Engineer: The target is a cytochrome c domain-containing protein from Bdellovibrio.

Target sequence: MKQHRAILSTLGLLLILCAPTTHAEMPPSTPARIEAGKALYQKNCLACHGEKGDGAGPAGKMMKPKPRDFKHATFVNGDKPENVLKTIGDGIPGTAMAPFKTLSEDERASLAYYVLFLKNGK

Starting nanobody sequence: EVQLVESGGGLVQAGGSLRLSCVASGILSDGNFLAWYRQPPGNERDWVATIIDSGTNYADSVKGRFTVSRDNAKNTLYLQMNSLEPEDTATYYCWDIQRGIWGQGTLVTVSS

The two are predicted to dock like this:
Amino acid sequence: MKQHRAILSTLGLLLILCAPTTHAEMPPSTPARIEAGKALYQKNCLACHGEKGDGAGPAGKMMKPKPRDFKHATFVNGDKPENVLKTIGDGIPGTAMAPFKTLSEDERASLAYYVLFLKNGK
Amino acid sequence: EVQLVESGGGLVQAGGSLRLSCVASGILSDGNFLAWYRQPPGNERDWVATIIDSGTNYADSVKGRFTVSRDNAKNTLYLQMNSLEPEDTATYYCWDIQRGIWGQGTLVTVSS
Repeated sequence: MKQHRAILSTLGLLLILCAPTTHAEMPPSTPARIEAGKALYQKNCLACHGEKGDGAGPAGKMMKPKPRDFKHATFVNGDKPENVLKTIGDGIPGTAMAPFKTLSEDERASLAYYVLFLKNGK
Repeated sequence: EVQLVESGGGLVQAGGSLRLSCVASGILSDGNFLAWYRQPPGNERDWVATIIDSGTNYADSVKGRFTVSRDNAKNTLYLQMNSLEPEDTATYYCWDIQRGIWGQGTLVTVSS
């Protein structure tokens, strides 16, 4: 005669495979952050992109290709805050817009929000 | 007030190397936004390379052959040019982007 026992205790190992992939690394957009972004923009971007982000800054007028006009040009890498933050850090290959490697991620986030403020007309 | 002076140009055979220097007579830049441009004979100035602090970008025609760097202690911008081609023949200029100041240029001639 044979004995049988059902040993089923393996249900505790099924991990929830869809751990949420959080991409919300951007700090919140606040008036203070936009103001910080404006100050950084004046120092790092204005000479090329212009005070209004139209690509017609004093140095930008001499450039080929011209700096992006934020209101009228398509953002090649996307126009969400995280896309702009990444573009500032990486630069745009093959163009005069070199990487801003010494700006911190927090500084680039502030810049990204100010760039989008200029794009959206506020 | 600030002047930029390029040097290191000359005649070189194709496949050769040159290093250009650009020396500033005053403080180079608060933002350290500098570039190299070149003007081939009978043509307009073309962008070659940009350096912003430590970040660099290059025109596709020179990428992998040219390297821009600077020595802030010497107020000097460099362009190391390797694997030179006859098409690299031009007058090379440095540019202080923030001040809008150009150097006088240094001639590079690459013989085939």

Analyst: All structures and shifts in binding here are computed predictions, unconfirmed by measurement.

Engineer: The first trial is G55F in CDR2, numbering sequentially along each chain. Binder G55 only grazes target A98, P99 and K101. Does the change damage the interface?

Analyst: Yes, binding likely suffers, so the starting design remains the incumbent. F55 rests against target P99 and K101, but binder W95 loses target M62 and M63. The local gain may come at the cost of hydrophobic packing elsewhere.

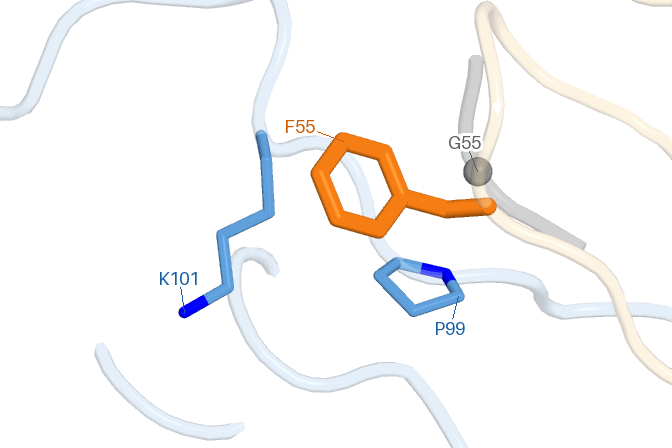
G55F beside target P99 and K101, with the old side chain gray, the new one orange and target residues blue. Here and below, any dashes link polar atoms that lie close in one sampled model; the description keeps to bonds found in a majority of the models.

Engineer: Binder N57, in CDR2, hydrogen-bonds to the backbone of target I92, T95 and M97 and lies against A98. How does N57M affect recognition?

Analyst: Predicted recognition suffers greatly, and the change is dropped. No reliable pose emerges. Methionine lacks the amide that lets asparagine both donate and accept hydrogen bonds, which this stretch of backbone probably requires.

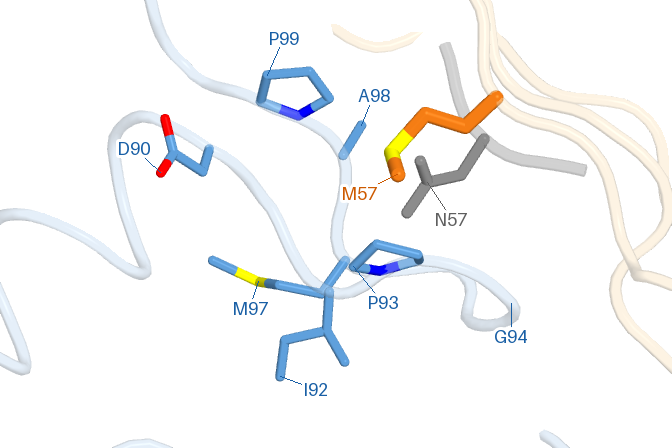
N57M with target I92, M97, A98 and their neighbours.

Engineer: Tell me whether N57R, replacing that same backbone-bonding asparagine, affects binding.

Analyst: It seems to: modelled binding weakens sharply, and N57 stays. Arginine bonds to the backbone of target D90 and touches I92, P93, M97, A98 and P99. The original hydrogen bonds are gone, suggesting that a longer reach cannot replace a precise polar fit.

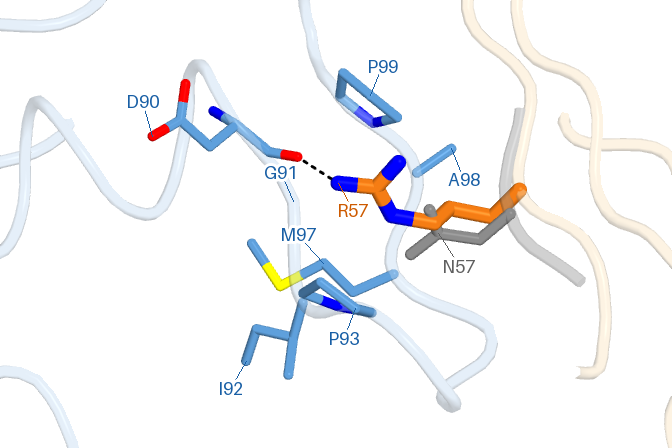
N57R among target residues including D90, I92 and M97.

Engineer: Binder S54, in CDR2, just brushes target K101. Does S54G harm the interface?

Analyst: No, binding likely holds, though without a gain the incumbent keeps serine. Glycine brushes target K101 too, so the hydroxyl seems to contribute little.

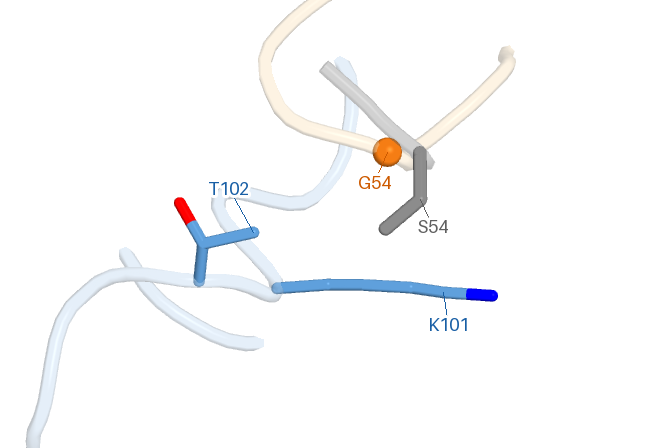
S54G near target K101 and T102.

Engineer: In CDR1, binder F33 sits against target N44 and F100. What does F33I do to recognition?

Analyst: Recognition is predicted to improve, and F33I enters the incumbent. Isoleucine keeps the contact with target F100. A smaller, branched hydrophobe may fit beside that ring more easily, although no added contact explains the gain.

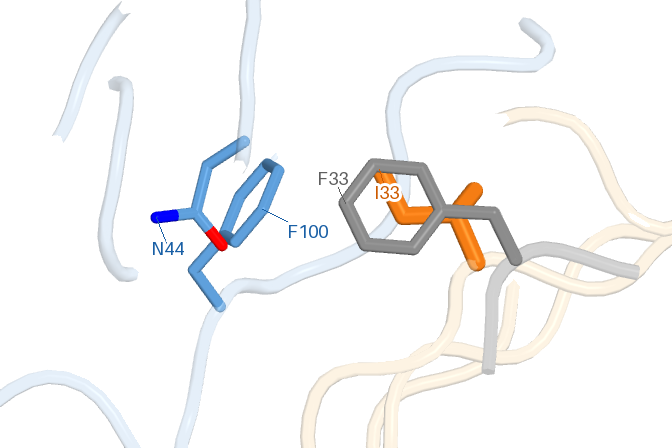
F33I beside target N44 and F100.

Engineer: Binder I52, in CDR2, packs against target A98 and F100. Does I52S make a difference?

Analyst: It appears to: predicted binding falls steeply, so I52 stays. Serine bonds to the backbone of target P99, and binder S54 gains bonds to the P99 and K101 backbone. However, binder T50 loses target A96, and binder N57 loses its packing on A98. Removing the hydrophobic support probably lets CDR2 settle less favorably.

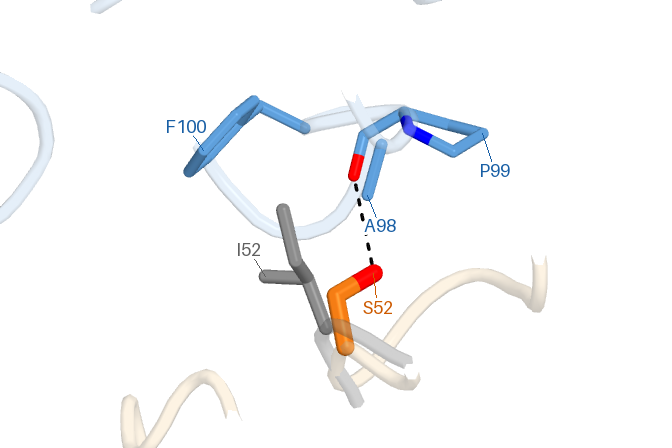
I52S with target A98, P99 and F100.

Engineer: Would N57D damage the interface where the binder's asparagine bonds to target I92, T95 and M97?

Analyst: Yes, binding likely suffers badly, and the incumbent stands. There is no dependable pose. Aspartate is about the same size, but its side chain cannot donate a hydrogen bond, and its charge may repel backbone carbonyls.

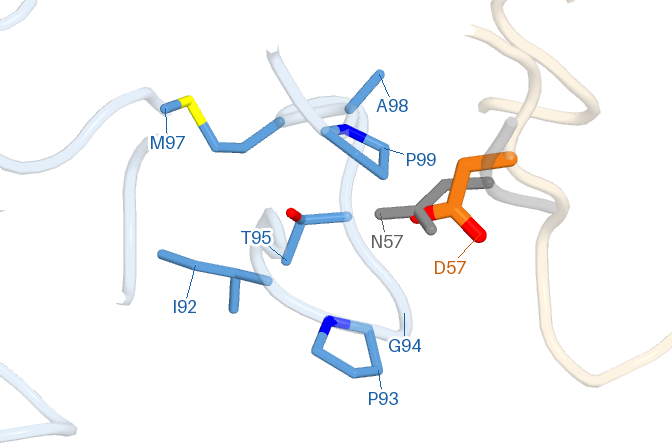
N57D by the target loop containing I92, T95 and M97.

Engineer: T56M and N57F come together in CDR2. Binder T56 skims target A98 and P99, while N57 makes its backbone bonds. How does recognition fare?

Analyst: It is expected to suffer heavily, and neither change is kept. The variant cannot be placed confidently. Losing the amide could be explanation enough, so the effect of T56M remains unknown.

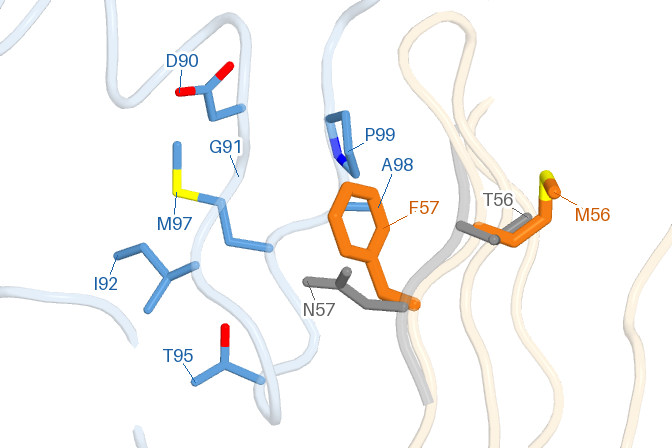
T56M and N57F laid onto the earlier design's pose, near target I92, T95, M97, A98 and P99.

Engineer: Tell me whether S54N with N57K affects binding. Binder S54 grazes target K101, and N57 holds the loop around target T95.

Analyst: It seems to: computed binding is far weaker, and both are discarded. No trustworthy pose is available. Lysine, long and able only to donate hydrogen bonds, is the likelier cause given the other replacements of N57, but this pair does not isolate it.

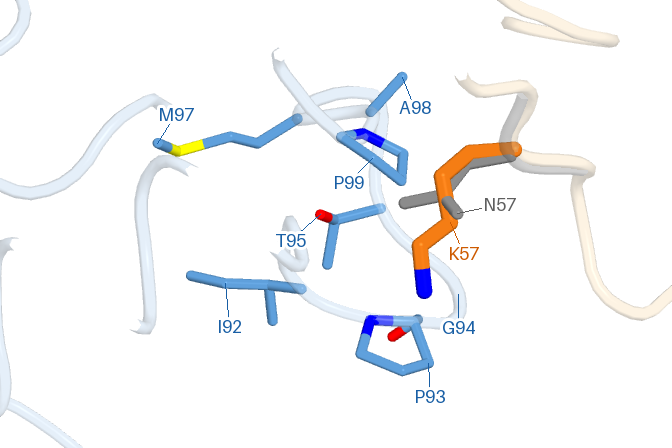
N57K overlaid on the earlier design's pose, with target I92, T95 and M97.

Engineer: Binder T50, in CDR2, bonds to the backbone of target A96 and contacts A96 and A98. Binder W95, in CDR3, lies against target A59, M62 and M63. Do T50L and W95V hurt the interface?

Analyst: Yes, binding likely suffers severely, so neither stays. L50 only skims target M63, A96 and A98, and V95 has no lasting contact. Binder I33 picks up target N44, while binder Y37 bonds to the A59 backbone and touches M62. Those gains apparently cannot replace both the threonine's hydrogen bond and the tryptophan's broad surface.

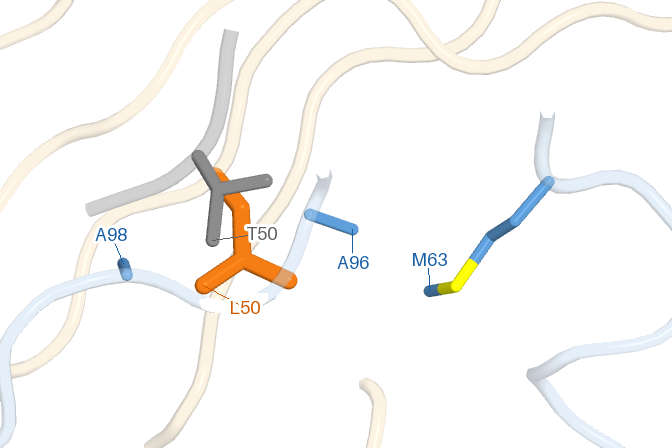
T50L near target M63, A96 and A98.

Engineer: Next are G31Y in CDR1 and T50K and D53N in CDR2. Binder G31 has no stable contact, T50 bonds to target A96, and D53 touches target T102. What happens to recognition?

Analyst: Predicted recognition drops sharply, leaving the incumbent in place. With no reliable pose, the cause is uncertain. A long, charged lysine may suit the target's small alanines poorly.

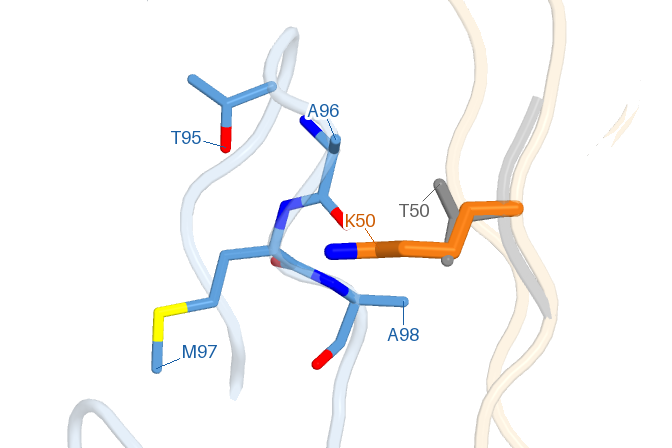
T50K placed on the earlier design's pose, beside target T95, A96, M97 and A98.

Engineer: Binder G55 lightly touches target A98, P99 and K101, and Q98 in CDR3 bonds to the backbone of target K43. Do G55M and Q98W alter binding?

Analyst: They seem to: modelled binding weakens greatly, and both are dropped. The pose is unresolved. Tryptophan may forfeit the glutamine's bond to the target helix, but its effect cannot be separated from the methionine's.

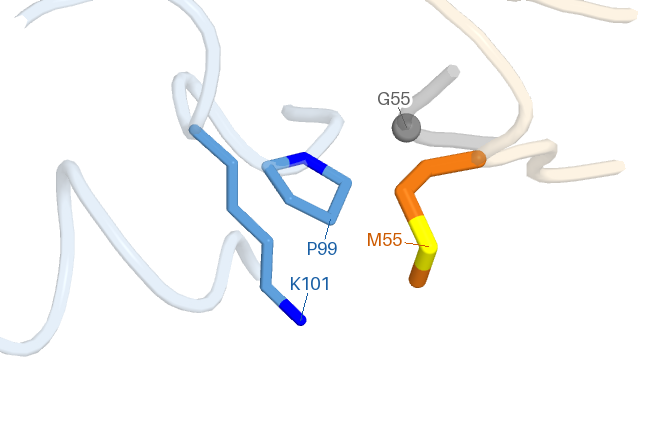
G55M beside target P99 and K101.

Engineer: Binder I97, in CDR3, makes glancing contact with target A47, C48 and A59. Does I97F damage the interface?

Analyst: Yes, binding likely suffers, and I97 remains. Phenylalanine presses against target C48 and M63, so the contacts alone do not explain the loss. Isoleucine's shape may suit the binder's loop better.

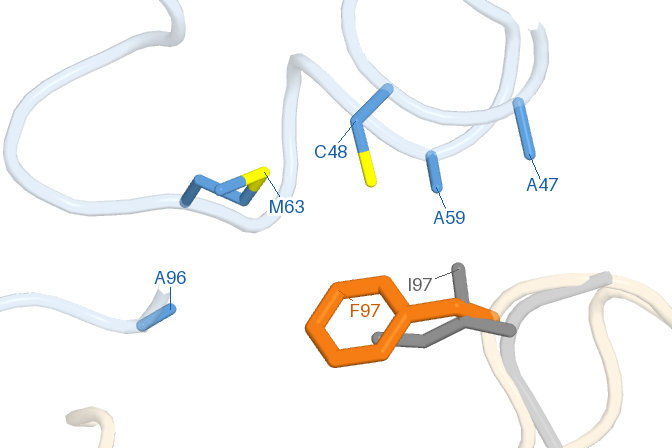
I97F among target A47, C48, A59, M63 and A96.

Engineer: How do T50Y, D53Q and Q98D affect recognition? Binder T50 and Q98 bond to the backbone of target A96 and K43 respectively, and D53 touches target T102.

Analyst: Recognition is predicted to be far poorer, so none is carried forward. No convincing pose appears. Tyrosine could crowd the target loop and aspartate could fall short of the helix, but neither explanation is tested alone.

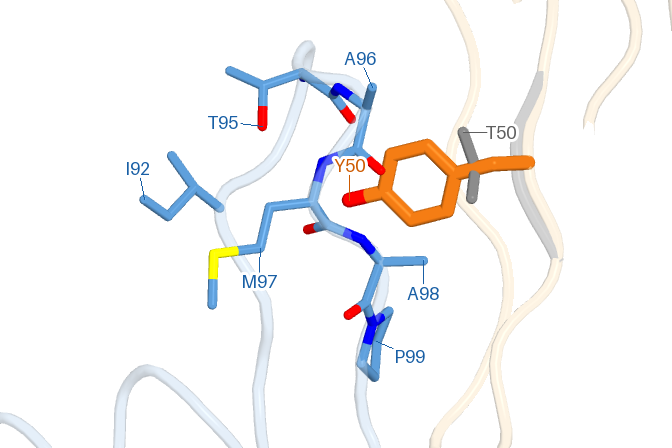
T50Y superimposed on the earlier design's pose, near target T95, A96 and A98.

Engineer: Tell me whether D53G with G55F affects binding. In CDR2, binder D53 rests on target T102, while G55 grazes target A98, P99 and K101.

Analyst: It seems to: predicted binding improves, and both join the incumbent. G53 hardly reaches target T102, while F55 covers P99, K101 and T102. G55F alone was unfavorable in the starting design, so glycine may provide the room or flexibility to seat the ring. However, D53G is not isolated, and the binder now carries I33 too.

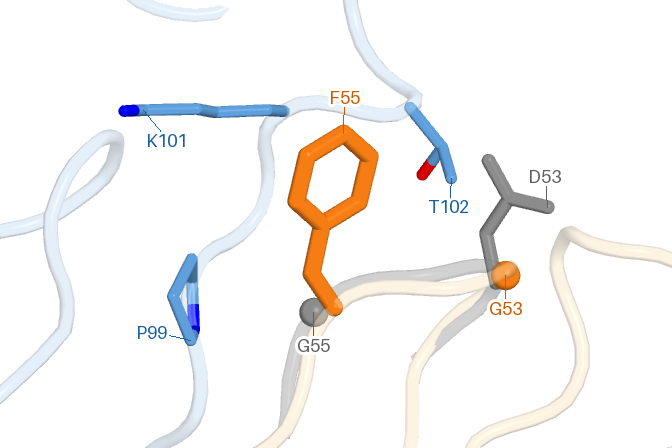
D53G and G55F with target P99, K101 and T102.

Engineer: Binder S29, in CDR1, has no persistent contact. I52 meets target A98 and F100, and N57 bonds to target I92, T95 and M97. Do S29L, I52V and N57S harm the interface?

Analyst: Yes, binding likely suffers, and the set is dropped. L29 finds no steady partner, and V52 retains only target F100. S57 keeps the target T95 bond and A98 contact but loses the bonds to I92 and M97, plausibly the main cost.

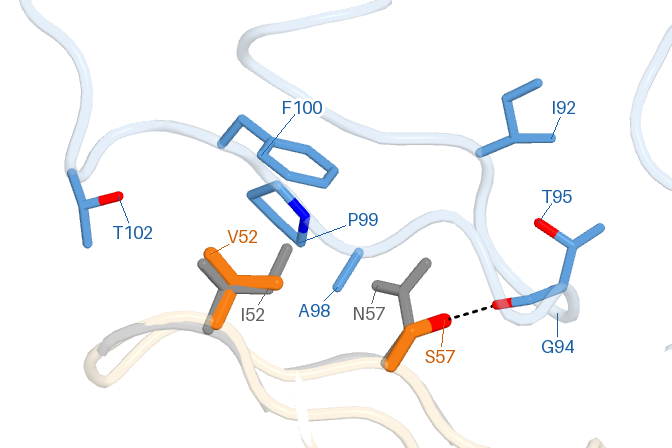
I52V and N57S near target I92, T95, A98 and F100.

Engineer: What do I52V and Y58L in CDR2, with G100V in CDR3, do to recognition? Binder I52 contacts target A98 and F100, Y58 brushes target G94, and G100 has no steady partner.

Analyst: Modelled recognition improves, making this the incumbent. V52 keeps target F100, and L58 still only brushes G94. Binder V100 now nestles against target P58, A59 and M62. Covering that hydrophobic patch is a plausible source of the gain, though the credit belongs to the combination.

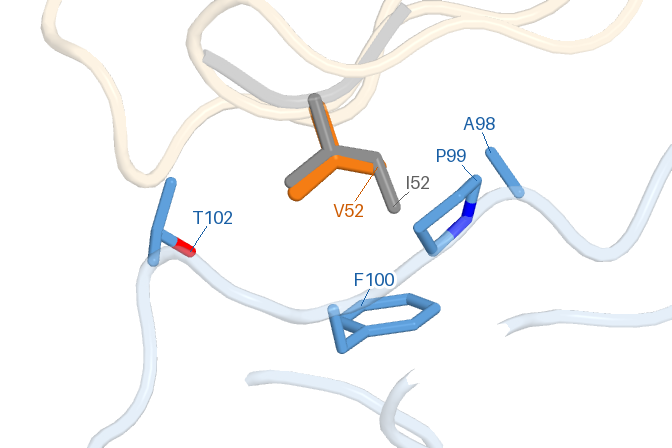
I52V beside target A98, P99, F100 and T102.

Engineer: Does I97L affect binding, given binder I97's faint contact with target A47, C48 and A59?

Analyst: Apparently so: computed binding weakens, and I97 stays. Leucine meets target C48, but binder W95 loses target A59 and M63. Both leucine and phenylalanine lack isoleucine's branch near the backbone, which may help shape CDR3.

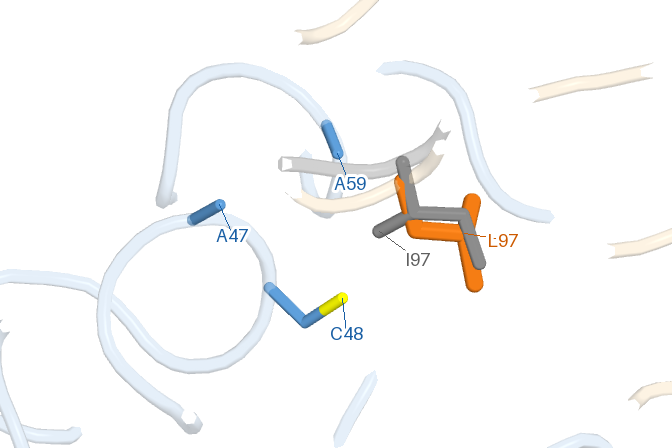
I97L with target A47, C48 and A59.

Engineer: Binder D30, in CDR1, skims target T102, while T50 and N57 bond to the target backbone at I92 and T95 through M97. Do D30T, T50L and N57M damage the interface?

Analyst: Yes, binding likely suffers greatly, and the incumbent holds. T30 still skims target T102, L50 touches A96, and M57 lies on G94, T95 and A96. The pose shifts: binder Y37 gains target A59 and M62, and F55 gains A98. In the binder's framework, E44 loses its salt bridge to target K64, and W47 loses G94 and T95. The missing backbone bonds probably helped hold the binder in register.

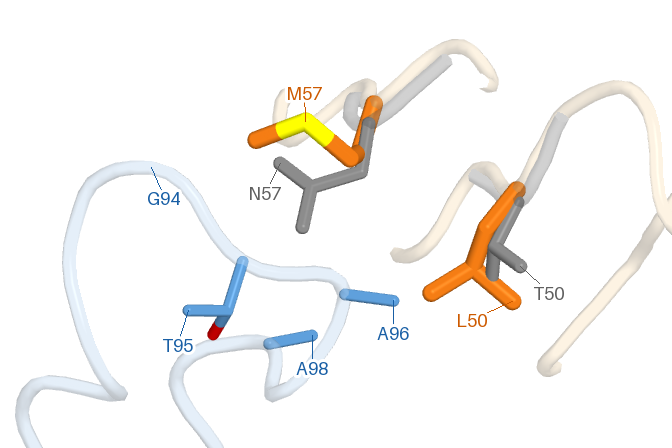
T50L and N57M near target G94, T95, A96 and A98, with the old binder laid onto the new pose.

Engineer: Which design is best overall?

Analyst: The one carrying F33I, I52V, D53G, G55F, Y58L and G100V. It is predicted to bind far better than the start, with a confidently modelled interface.

Final sequence: EVQLVESGGGLVQAGGSLRLSCVASGILSDGNILAWYRQPPGNERDWVATIVGSFTNLADSVKGRFTVSRDNAKNTLYLQMNSLEPEDTATYYCWDIQRVIWGQGTLVTVSS

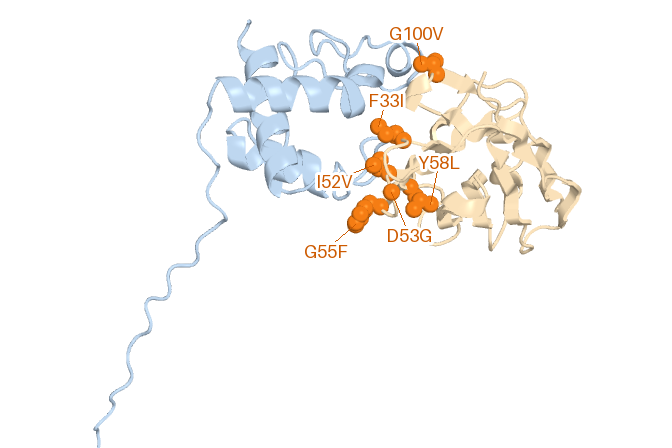
The final complex, with the target pale blue, the binder pale orange and side chains that differ from the start as orange spheres.

Engineer: What does this target want from a binder?

Analyst: The predictions favor short polar side chains matched to its loop backbone, above all binder N57 for target I92, T95 and M97, and probably T50 for A96. Around them they favor hydrophobic packing: binder I33 and V52 on target F100, W47 on G94 through A96, and W95 and V100 across P58, A59, M62 and M63. Binder F55 suits target P99, K101 and T102 when accompanied by G53 and I33. The best design also retains binder Q98's bond to target K43 and E44's salt bridge to target K64.

They argue against replacing binder N57, putting serine at 52, or exchanging I97 for leucine or phenylalanine. Larger residues at 50 also look unfavorable, though they appear only in combinations. New contacts are not expected to help when they cost the backbone hydrogen bonds or W95's packing.